User: A phenylalanine, with a second right beside it, sits in a loop of my target, a Rieske domain-containing protein from Catalimonadaceae. What does this surface want from a minibinder?

Target: MKHIRLIMFASFSLKSKGLLSTLFLVSASFLLESCESDALYDPIPYVLVDETINLNNQEYLPLQRDGGYVEIIGGWKGILIYRENANTYRAFEKASPHRTDEVCAEIFVDPSGFFIKEGCDNSVYDFQGNPAGGVSQIPLRQYATQLDGRFLHIFNLN

Starting binder: NPGRPPTPEELLALGRLSASVWKQALRKGIRDVEEIQEIAREILADSIYSDEEIDRAVEEVARAQ

Here is the predicted structure of the unmutated complex.
């Protein structure tokens, strides 16, 4: 009778510890899978963007033509504004989306005018902000635009 | 990996870039397919794409016009 009671208590204690450890590992696995993704990591710090430009100002004259672009102060390293057509403007963060801590880590329109280029490497982007060559696989950060007559408002996407 | 065939995703990216190059060329008054192919090859000179892949992608954009 005494050895039966000892076996029962030892079995209970071991099962209880094993169940608790299993539950903890399962919970940790769910949390890790829920929280981890390199695709969601954005190395560019959040900066409030709330800019309004008058498209009739001479400094914005390139935006009078489809395919025209200007750079403005704003965002983290500046904002590239591109005119697709009279009703469609795109605004890109000039900080590189895959590097943020280097002086060369900014994007600009190549002097040819055919693509957007990274300063630190051979990465290129199309004018929709999608990676189109080189090492980058991350789209450009974009800001929302709203056209109200001759005024273009540029602000954070939600 | 140099020398391997592009993935489907990489071919879609080449198609998008080729369409973008085509649009920019038209805005500059460039309409000759061979000239646009030369421009695209220069842009993509250090890329994973071969000249033949680039030329074909530009040609496909031209046919879709």
């Amino acid at each position: 009778m005494k050895h039966i009671r000892l076996i029962m208590f030892a079995s209970f204690s071991l099962k209880s510890k094993g169940l608790l450890s299993t539950l903890f590992l399962v919970s940790a696995s769910f949390l890790l899978e829920s929280c981890e993704s390199d695709a969601l990591y954005d190395p560019i710090p959040y900066v409030l963007v709330d800019e309004t430009i008058n498209l009739n100002n001479q400094e914005y004259l390139p935006l009078q033509r489809d395919g025209g672009y200007v750079e403005i102060i704003g965002g983290w390293k500046g904002i590239l504004i591109y005119r697709e057509n009279a009703n469609t403007y795109r605004a890109f963060e000039k900080a590189s989306p895959h590097r943020t801590d280097e002086v060369c880590a900014e994007i600009f329109v190549d002097p040819s005018g055919f693509f957007i280029k990274e300063g630190c490497d051979n990465s290129v982007y199309d004018f929709q902000g999608n990676p189109a060559g080189g090492v980058s696989q991350i789209p450009l950060r974009q800001y929302a635009t709203q056209l109200d007559g001759r005024f273009l408002h540029i602000f954070n996407l939600n | 990996n140099p020398g391997r065939p592009p993935t489907p995703e990489e071919l879609l990216a080449l198609g998008r870039l080729s369409a973008s190059v085509w649009k920019q060329a038209l805005r500059k008054g460039i309409r000759d397919v061979e000239e646009i192919q030369e421009i695209a090859r220069e842009i993509l000179a250090d890329s994973i794409y071969s000249d033949e892949e680039i030329d074909r992608a530009v040609e496909e954009v031209a046919r879709a016009q």

Model: The starting binder has no reliably predicted position on the target. All structures here, and all verdicts on whether a replacement helps, harms or preserves binding, are computed rather than measured. Each mutant is compared with the parent sequence, meaning the best design so far.

User: What does P2S/R27N do?

Model: It is predicted to improve binding and becomes the parent sequence. The binder now has a defined placement, with Asn27 in its first helix resting against target Asp66 and hydrogen bonding to that residue's backbone. Binder Ser2, in a loop, makes no lasting contact. This points toward Asn27, but neither replacement is tested alone.

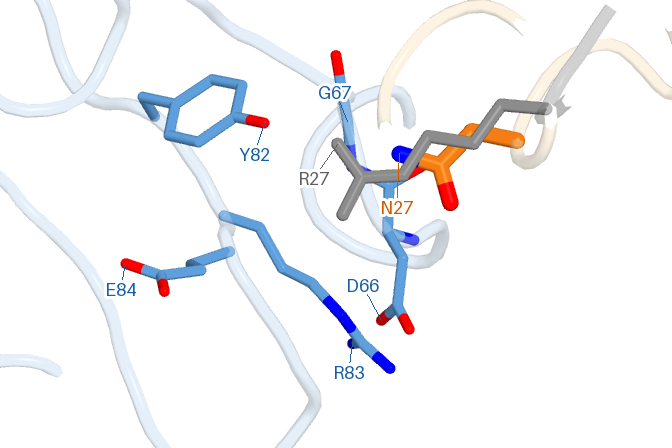
R27N is shown with the old side chain gray, the new one orange, and target residues including Asp66 and Gly67 blue. In every panel, a dashed line is a polar contact in that particular model; the text counts only contacts that most of the models share.

User: And A13E, also in the first helix?

Model: The calculation disfavors it. Binder Ala13 has no consistent target partner, yet with glutamate the docking becomes uncertain. A longer, charged side chain may be hard to accommodate here.

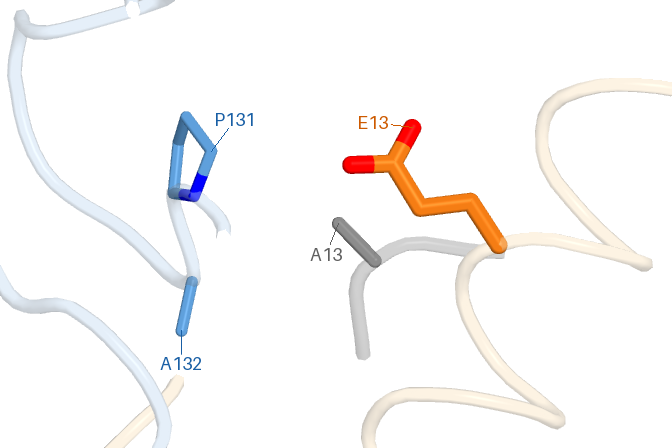
A13E appears beside target Pro131 and Ala132.

User: What about A13I instead?

Model: Predicted affinity is essentially unchanged, so alanine stays. The isoleucine only grazes target Pro131 and Ala132, apparently burying too little surface to matter.

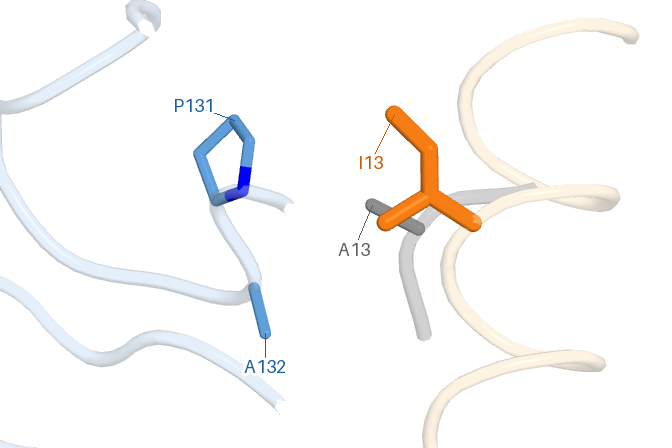
A13I is drawn with target Pro131 and Ala132.

User: How does I39L, in the second helix, fare?

Model: It is far inferior by the score. Binder Ile39 lies against target Phe114, whereas the leucine mutant cannot be placed reliably. The two side chains are alike in size and hydrophobicity, so the position of the branch probably matters for fitting the ring.

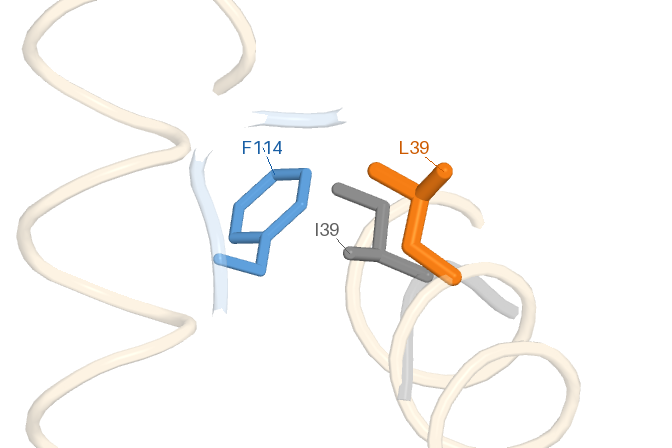
I39L is shown next to target Phe114.

User: What happens with S47N, farther along that helix?

Model: Predicted affinity increases, and Asn47 is carried forward. Where serine has no regular contact, the longer amide hydrogen bonds to the backbone of target Asn122 and Gly134 and rests on Gly133. Binder Leu17, Val21 and Leu44 also come against target Phe115, suggesting that a polar attachment helps seat the hydrophobic face.

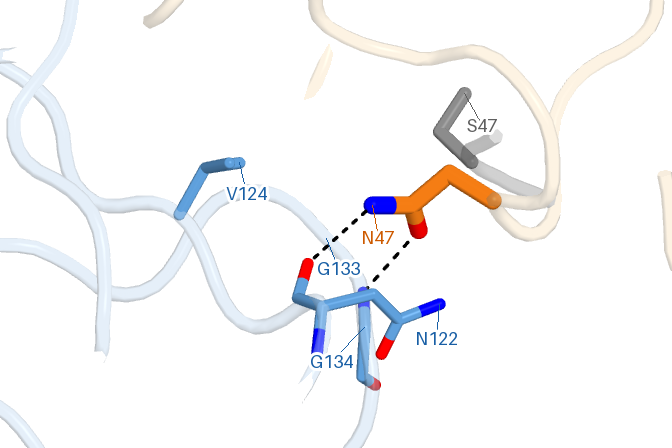
S47N appears with target Asn122, Val124, Gly133 and Gly134.

User: And L17I, in the first helix?

Model: This mutant is computed to be unfavorable. Binder Leu17 reaches target Phe115, Asp126 and Ala132, while isoleucine keeps only Ala132. Binder Val21 and Leu44 also lose target Phe115, and binder Gln24 stops packing against target Gly67. Branching near the backbone seems to disturb the fit more than a new hydrogen bond from binder Asp46 to target Asn122 can repay.

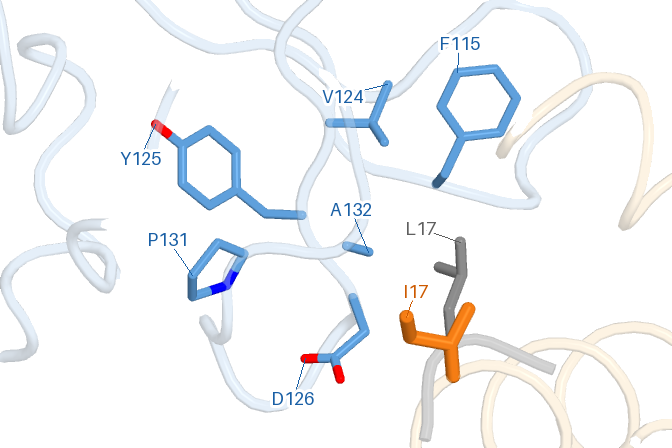
L17I is drawn among target residues including Phe115, Asp126 and Ala132.

User: What does I48D do, in the loop after the second helix?

Model: It is strongly favored by the calculation and joins the parent sequence. The isoleucine has no stable contact, and aspartate merely brushes target Asn122, so direct contacts do not explain the gain. The binder does sit differently: its Ala13 meets target Ala132, and its Arg16 lies against target Asn130 and hydrogen bonds to the Pro131 backbone. Meanwhile, binder Leu17 leaves target Asp126 and Ala132, and binder Val21 leaves target Phe115. The benefit may come from this rearrangement.

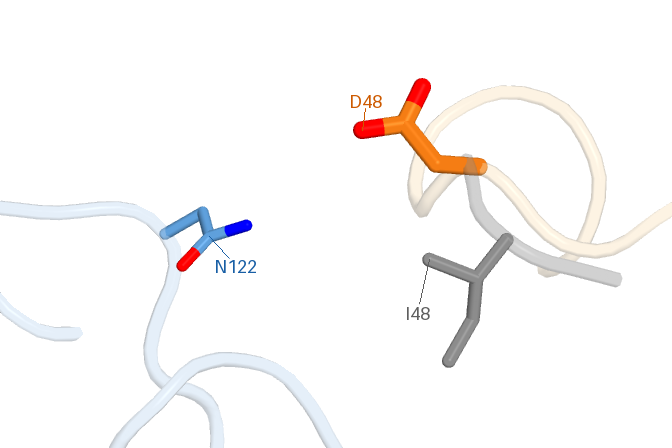
I48D is shown near target Asn122, with the old binder laid onto the new pose.

User: How does A13I behave in this parent sequence?

Model: Here it is predicted to impair binding severely. Binder Ala13 now sits against target Ala132, and with isoleucine no dependable complex emerges. The closer approach has probably removed the room that made this replacement harmless earlier.

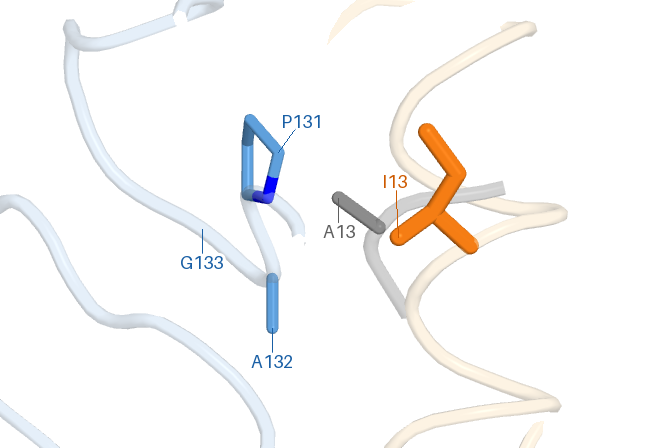
A13I is overlaid on the earlier design's pose, beside target Pro131, Ala132 and Gly133.

User: What about V21A/K28M, both in the first helix?

Model: Predicted affinity decreases sharply. Binder Val21 and Lys28 both lean on target Phe114, and the mutant has no clear docking position. Alanine removes hydrophobic bulk and methionine removes a charge, but their effects cannot be separated.

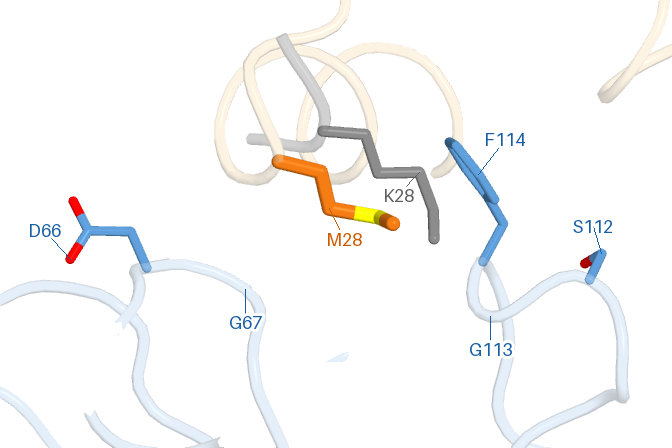
K28M appears with target residues including Asp66, Gly113 and Phe114.

User: And L17V?

Model: The calculation strongly disfavors it. Binder Leu17 contacts target Phe115, whereas valine meets target Ala132 instead, and binder Gln24 loses its packing against target Tyr82. New contacts from binder Ala25 to target Phe114 and from binder Tyr49 to the target Ala132 backbone do not compensate. Like isoleucine, valine branches early and seems unable to reach Phe115 as leucine does.

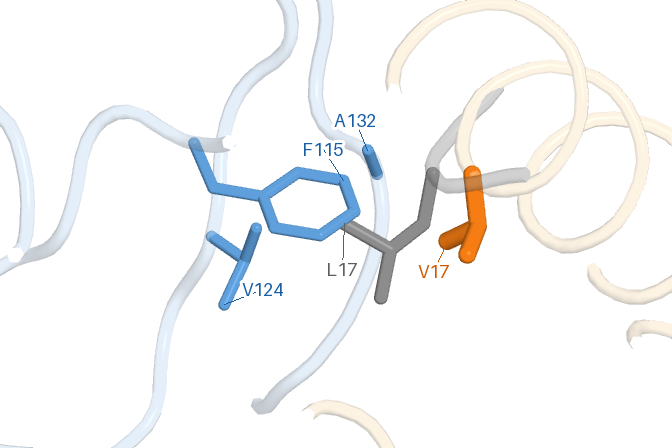
L17V is drawn with target Phe115, Val124 and Ala132.

User: What comes of K23R, in the same helix?

Model: It is computed to be neutral, and lysine stays. Either positive side chain forms a salt bridge with target Glu84. An added contact between binder Arg16 and target Asp126 brings no evident advantage.

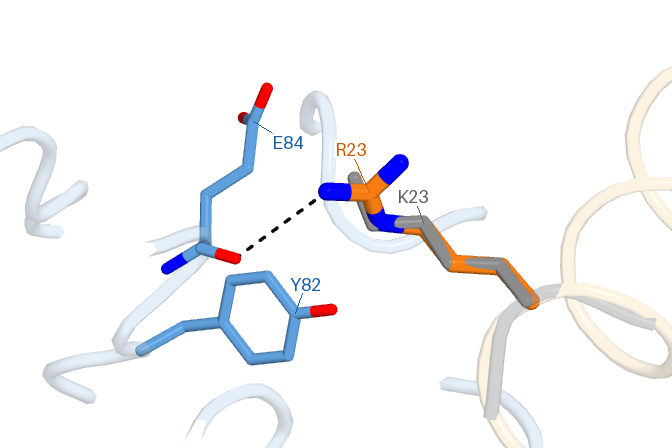
K23R is shown beside target Tyr82 and Glu84.

User: How about N47Q?

Model: The mutant is level with the parent sequence by the score and is not kept. Since I48D, binder Asn47 no longer makes its earlier hydrogen bonds and only skims target Phe115 and Val124. The longer glutamine settles against Val124, to little effect.

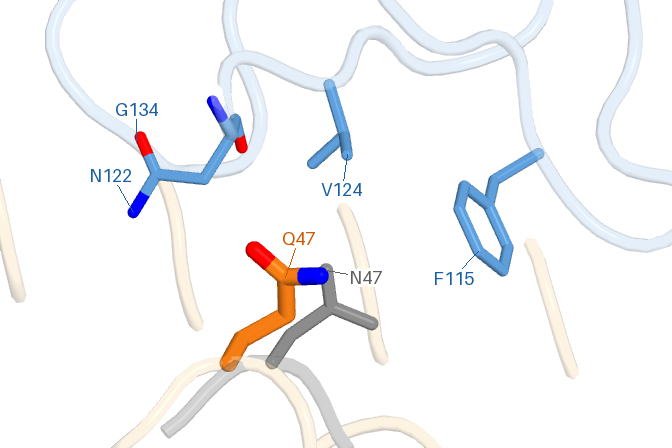
N47Q appears with target Phe115, Asn122, Val124 and Gly134.

User: What if K23M removes that lysine's charge?

Model: Predicted affinity holds about steady, and the parent sequence stands. Methionine gives up the salt bridge to target Glu84 and just brushes target Tyr82. Binder Arg16 gains contact with target Asp126, and binder Tyr49 hydrogen bonds to the target Ala132 backbone. Either these offset the loss or the salt bridge contributes little, as is common when water competes for the charges.

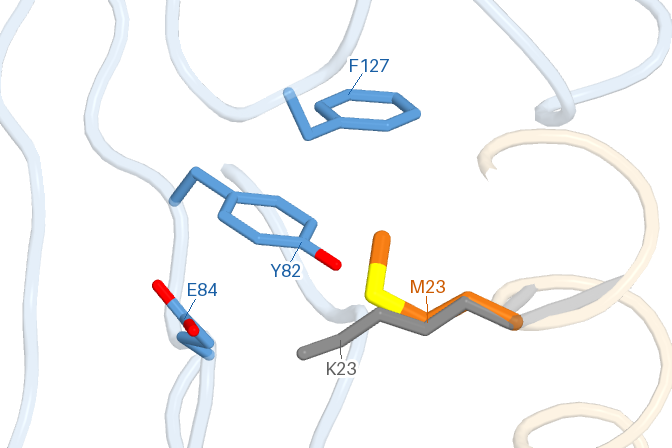
K23M is drawn with target Tyr82, Glu84 and Phe127.

User: And R16V, in the first helix?

Model: It is computed to be highly unfavorable. Binder Arg16 lies along target Asn130 and Ala132 and hydrogen bonds to the Pro131 backbone. Valine has neither the length nor a side-chain donor, which may be why the mutant finds no convincing placement.

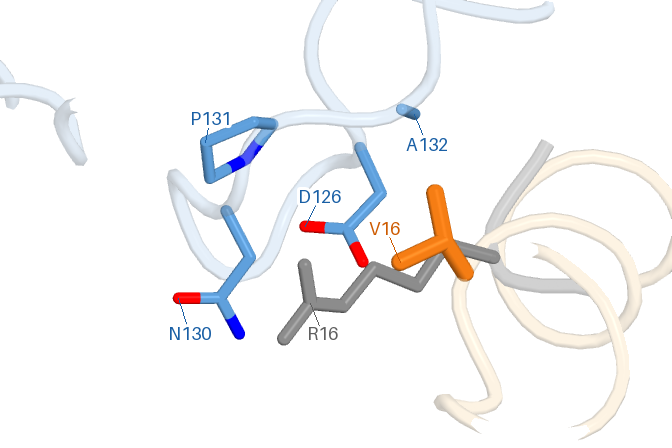
R16V is overlaid on the earlier design's pose, with target Asp126, Asn130, Pro131 and Ala132.

User: What does I43W do in the second helix?

Model: Predicted affinity decreases greatly. Binder Ile43 fits against both target Phe114 and Phe115, and with tryptophan the complex is no longer well defined. The broad indole ring is probably too large for that space.

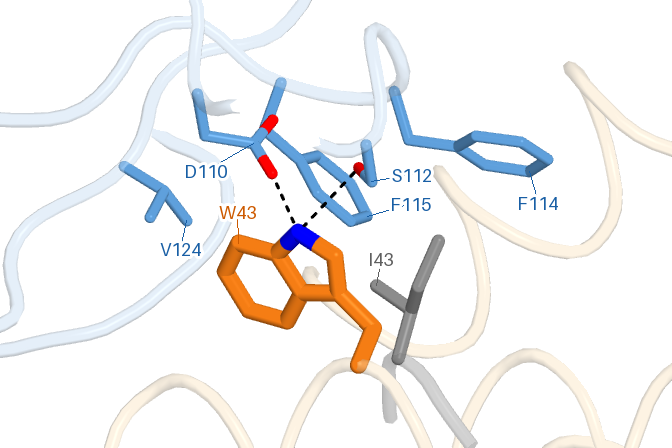
I43W appears among target residues including Phe114, Phe115 and Val124.

User: How does L17Q/N47H fare?

Model: By the score it is far inferior. In the parent sequence, Leu17 presses on target Phe115 and Asn47 makes only glancing contact; the mutant's position is unresolved. A polar amide in place of leucine is a plausible cause, but histidine could also contribute.

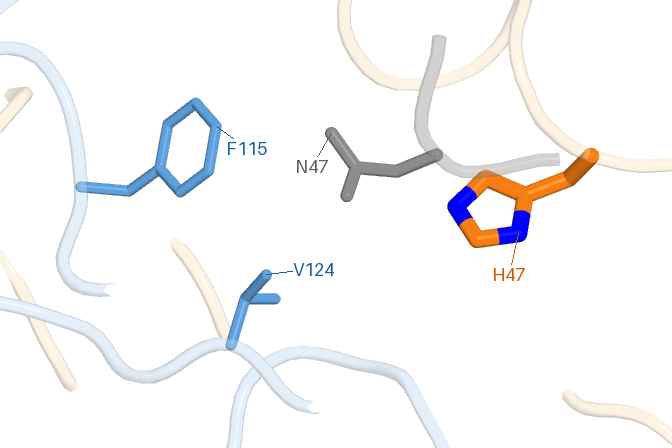
N47H is overlaid on the earlier design's pose, near target Phe115 and Val124.

User: What about A25N, in the first helix?

Model: It is predicted to impair binding greatly. Binder Ala25 lies just at the edge of target Phe114, and asparagine leaves the docking uncertain. A larger, polar group may crowd the hydrophobic packing around the ring.

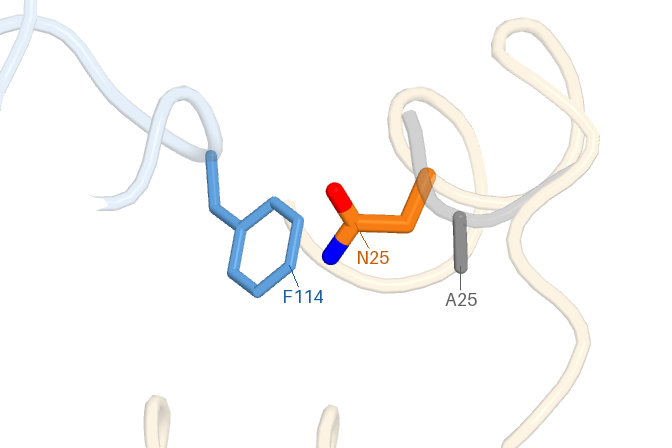
A25N is shown beside target Phe114.

User: And N47W?

Model: The calculation has no real preference, so asparagine stays. Its light contact with target Phe115 and Val124 gives way to a tryptophan spread over target Asn122, Val124, Gly133 and Gly134. There appears to be room here, but covering more surface earns no predicted gain.

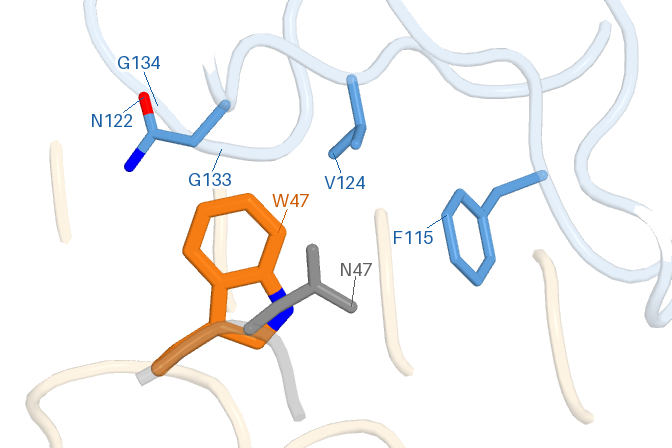
N47W is drawn with target residues including Asn122, Val124, Gly133 and Gly134.

User: What happens with A13N?

Model: It is disfavored by the calculation. Asparagine keeps alanine's contact with target Ala132 and adds target Gly133, while binder Glu9 gains a hydrogen bond to target Gln137. These added contacts do not explain the decline, though partly burying an amide without a partner could be costly.

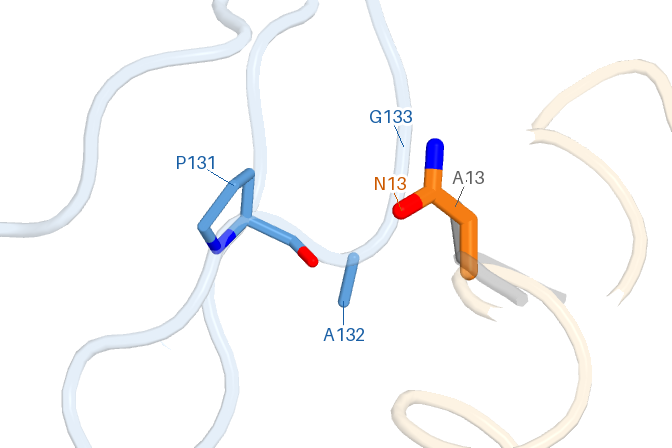
A13N appears with target Pro131, Ala132 and Gly133.

User: Which design is best overall?

Model: The one carrying P2S/R27N/S47N/I48D is far superior to the start by the score, and its interface is predicted with confidence.

Its sequence is: NSGRPPTPEELLALGRLSASVWKQALNKGIRDVEEIQEIAREILADNDYSDEEIDRAVEEVARAQ

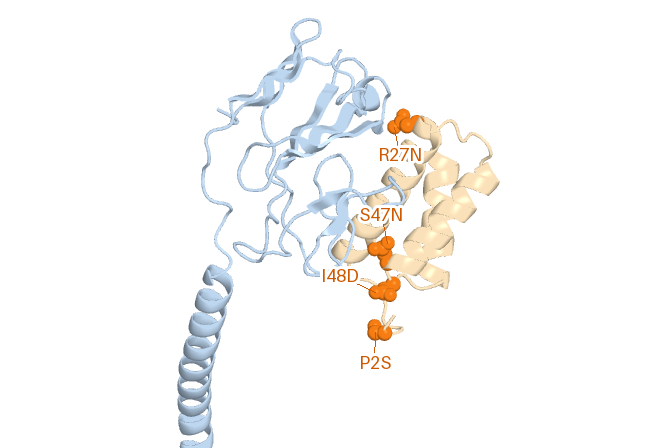
The whole final complex shows the target in pale blue and the binder in pale orange, with side chains that differ from the start as orange spheres.

User: So what does this target want from a binder?

Model: The predictions favor a closely fitted hydrophobic surface around target Phe114 and Phe115. Binder Val21, Lys28 and Ile39 meet the first, Leu17 meets the second, and Ile43 spans both. Shape appears to matter, with leucine preferred at 17 and isoleucine at 39.

Polar side chains surround this center. Binder Arg16 reaches the target Pro131 backbone, and its length and hydrogen bonding seem worth keeping. Binder Ser20 hydrogen bonds to the target Phe114 backbone, and binder Gln24 to target Tyr82 and the backbone of Gly67 and Gly113, although neither is tested by replacement. Binder Asn27 rests on target Asp66 and Gly67. Aspartate is strongly favored over isoleucine at binder position 48, despite little direct contact.

In the final design, binder positions 23 and 47 tolerate the single replacements tried, while 13 and 25 do best as small alanines. The predictions argue against enlarging those alanines, putting a bulky ring at 43, shortening Arg16, or placing early-branching side chains at 17.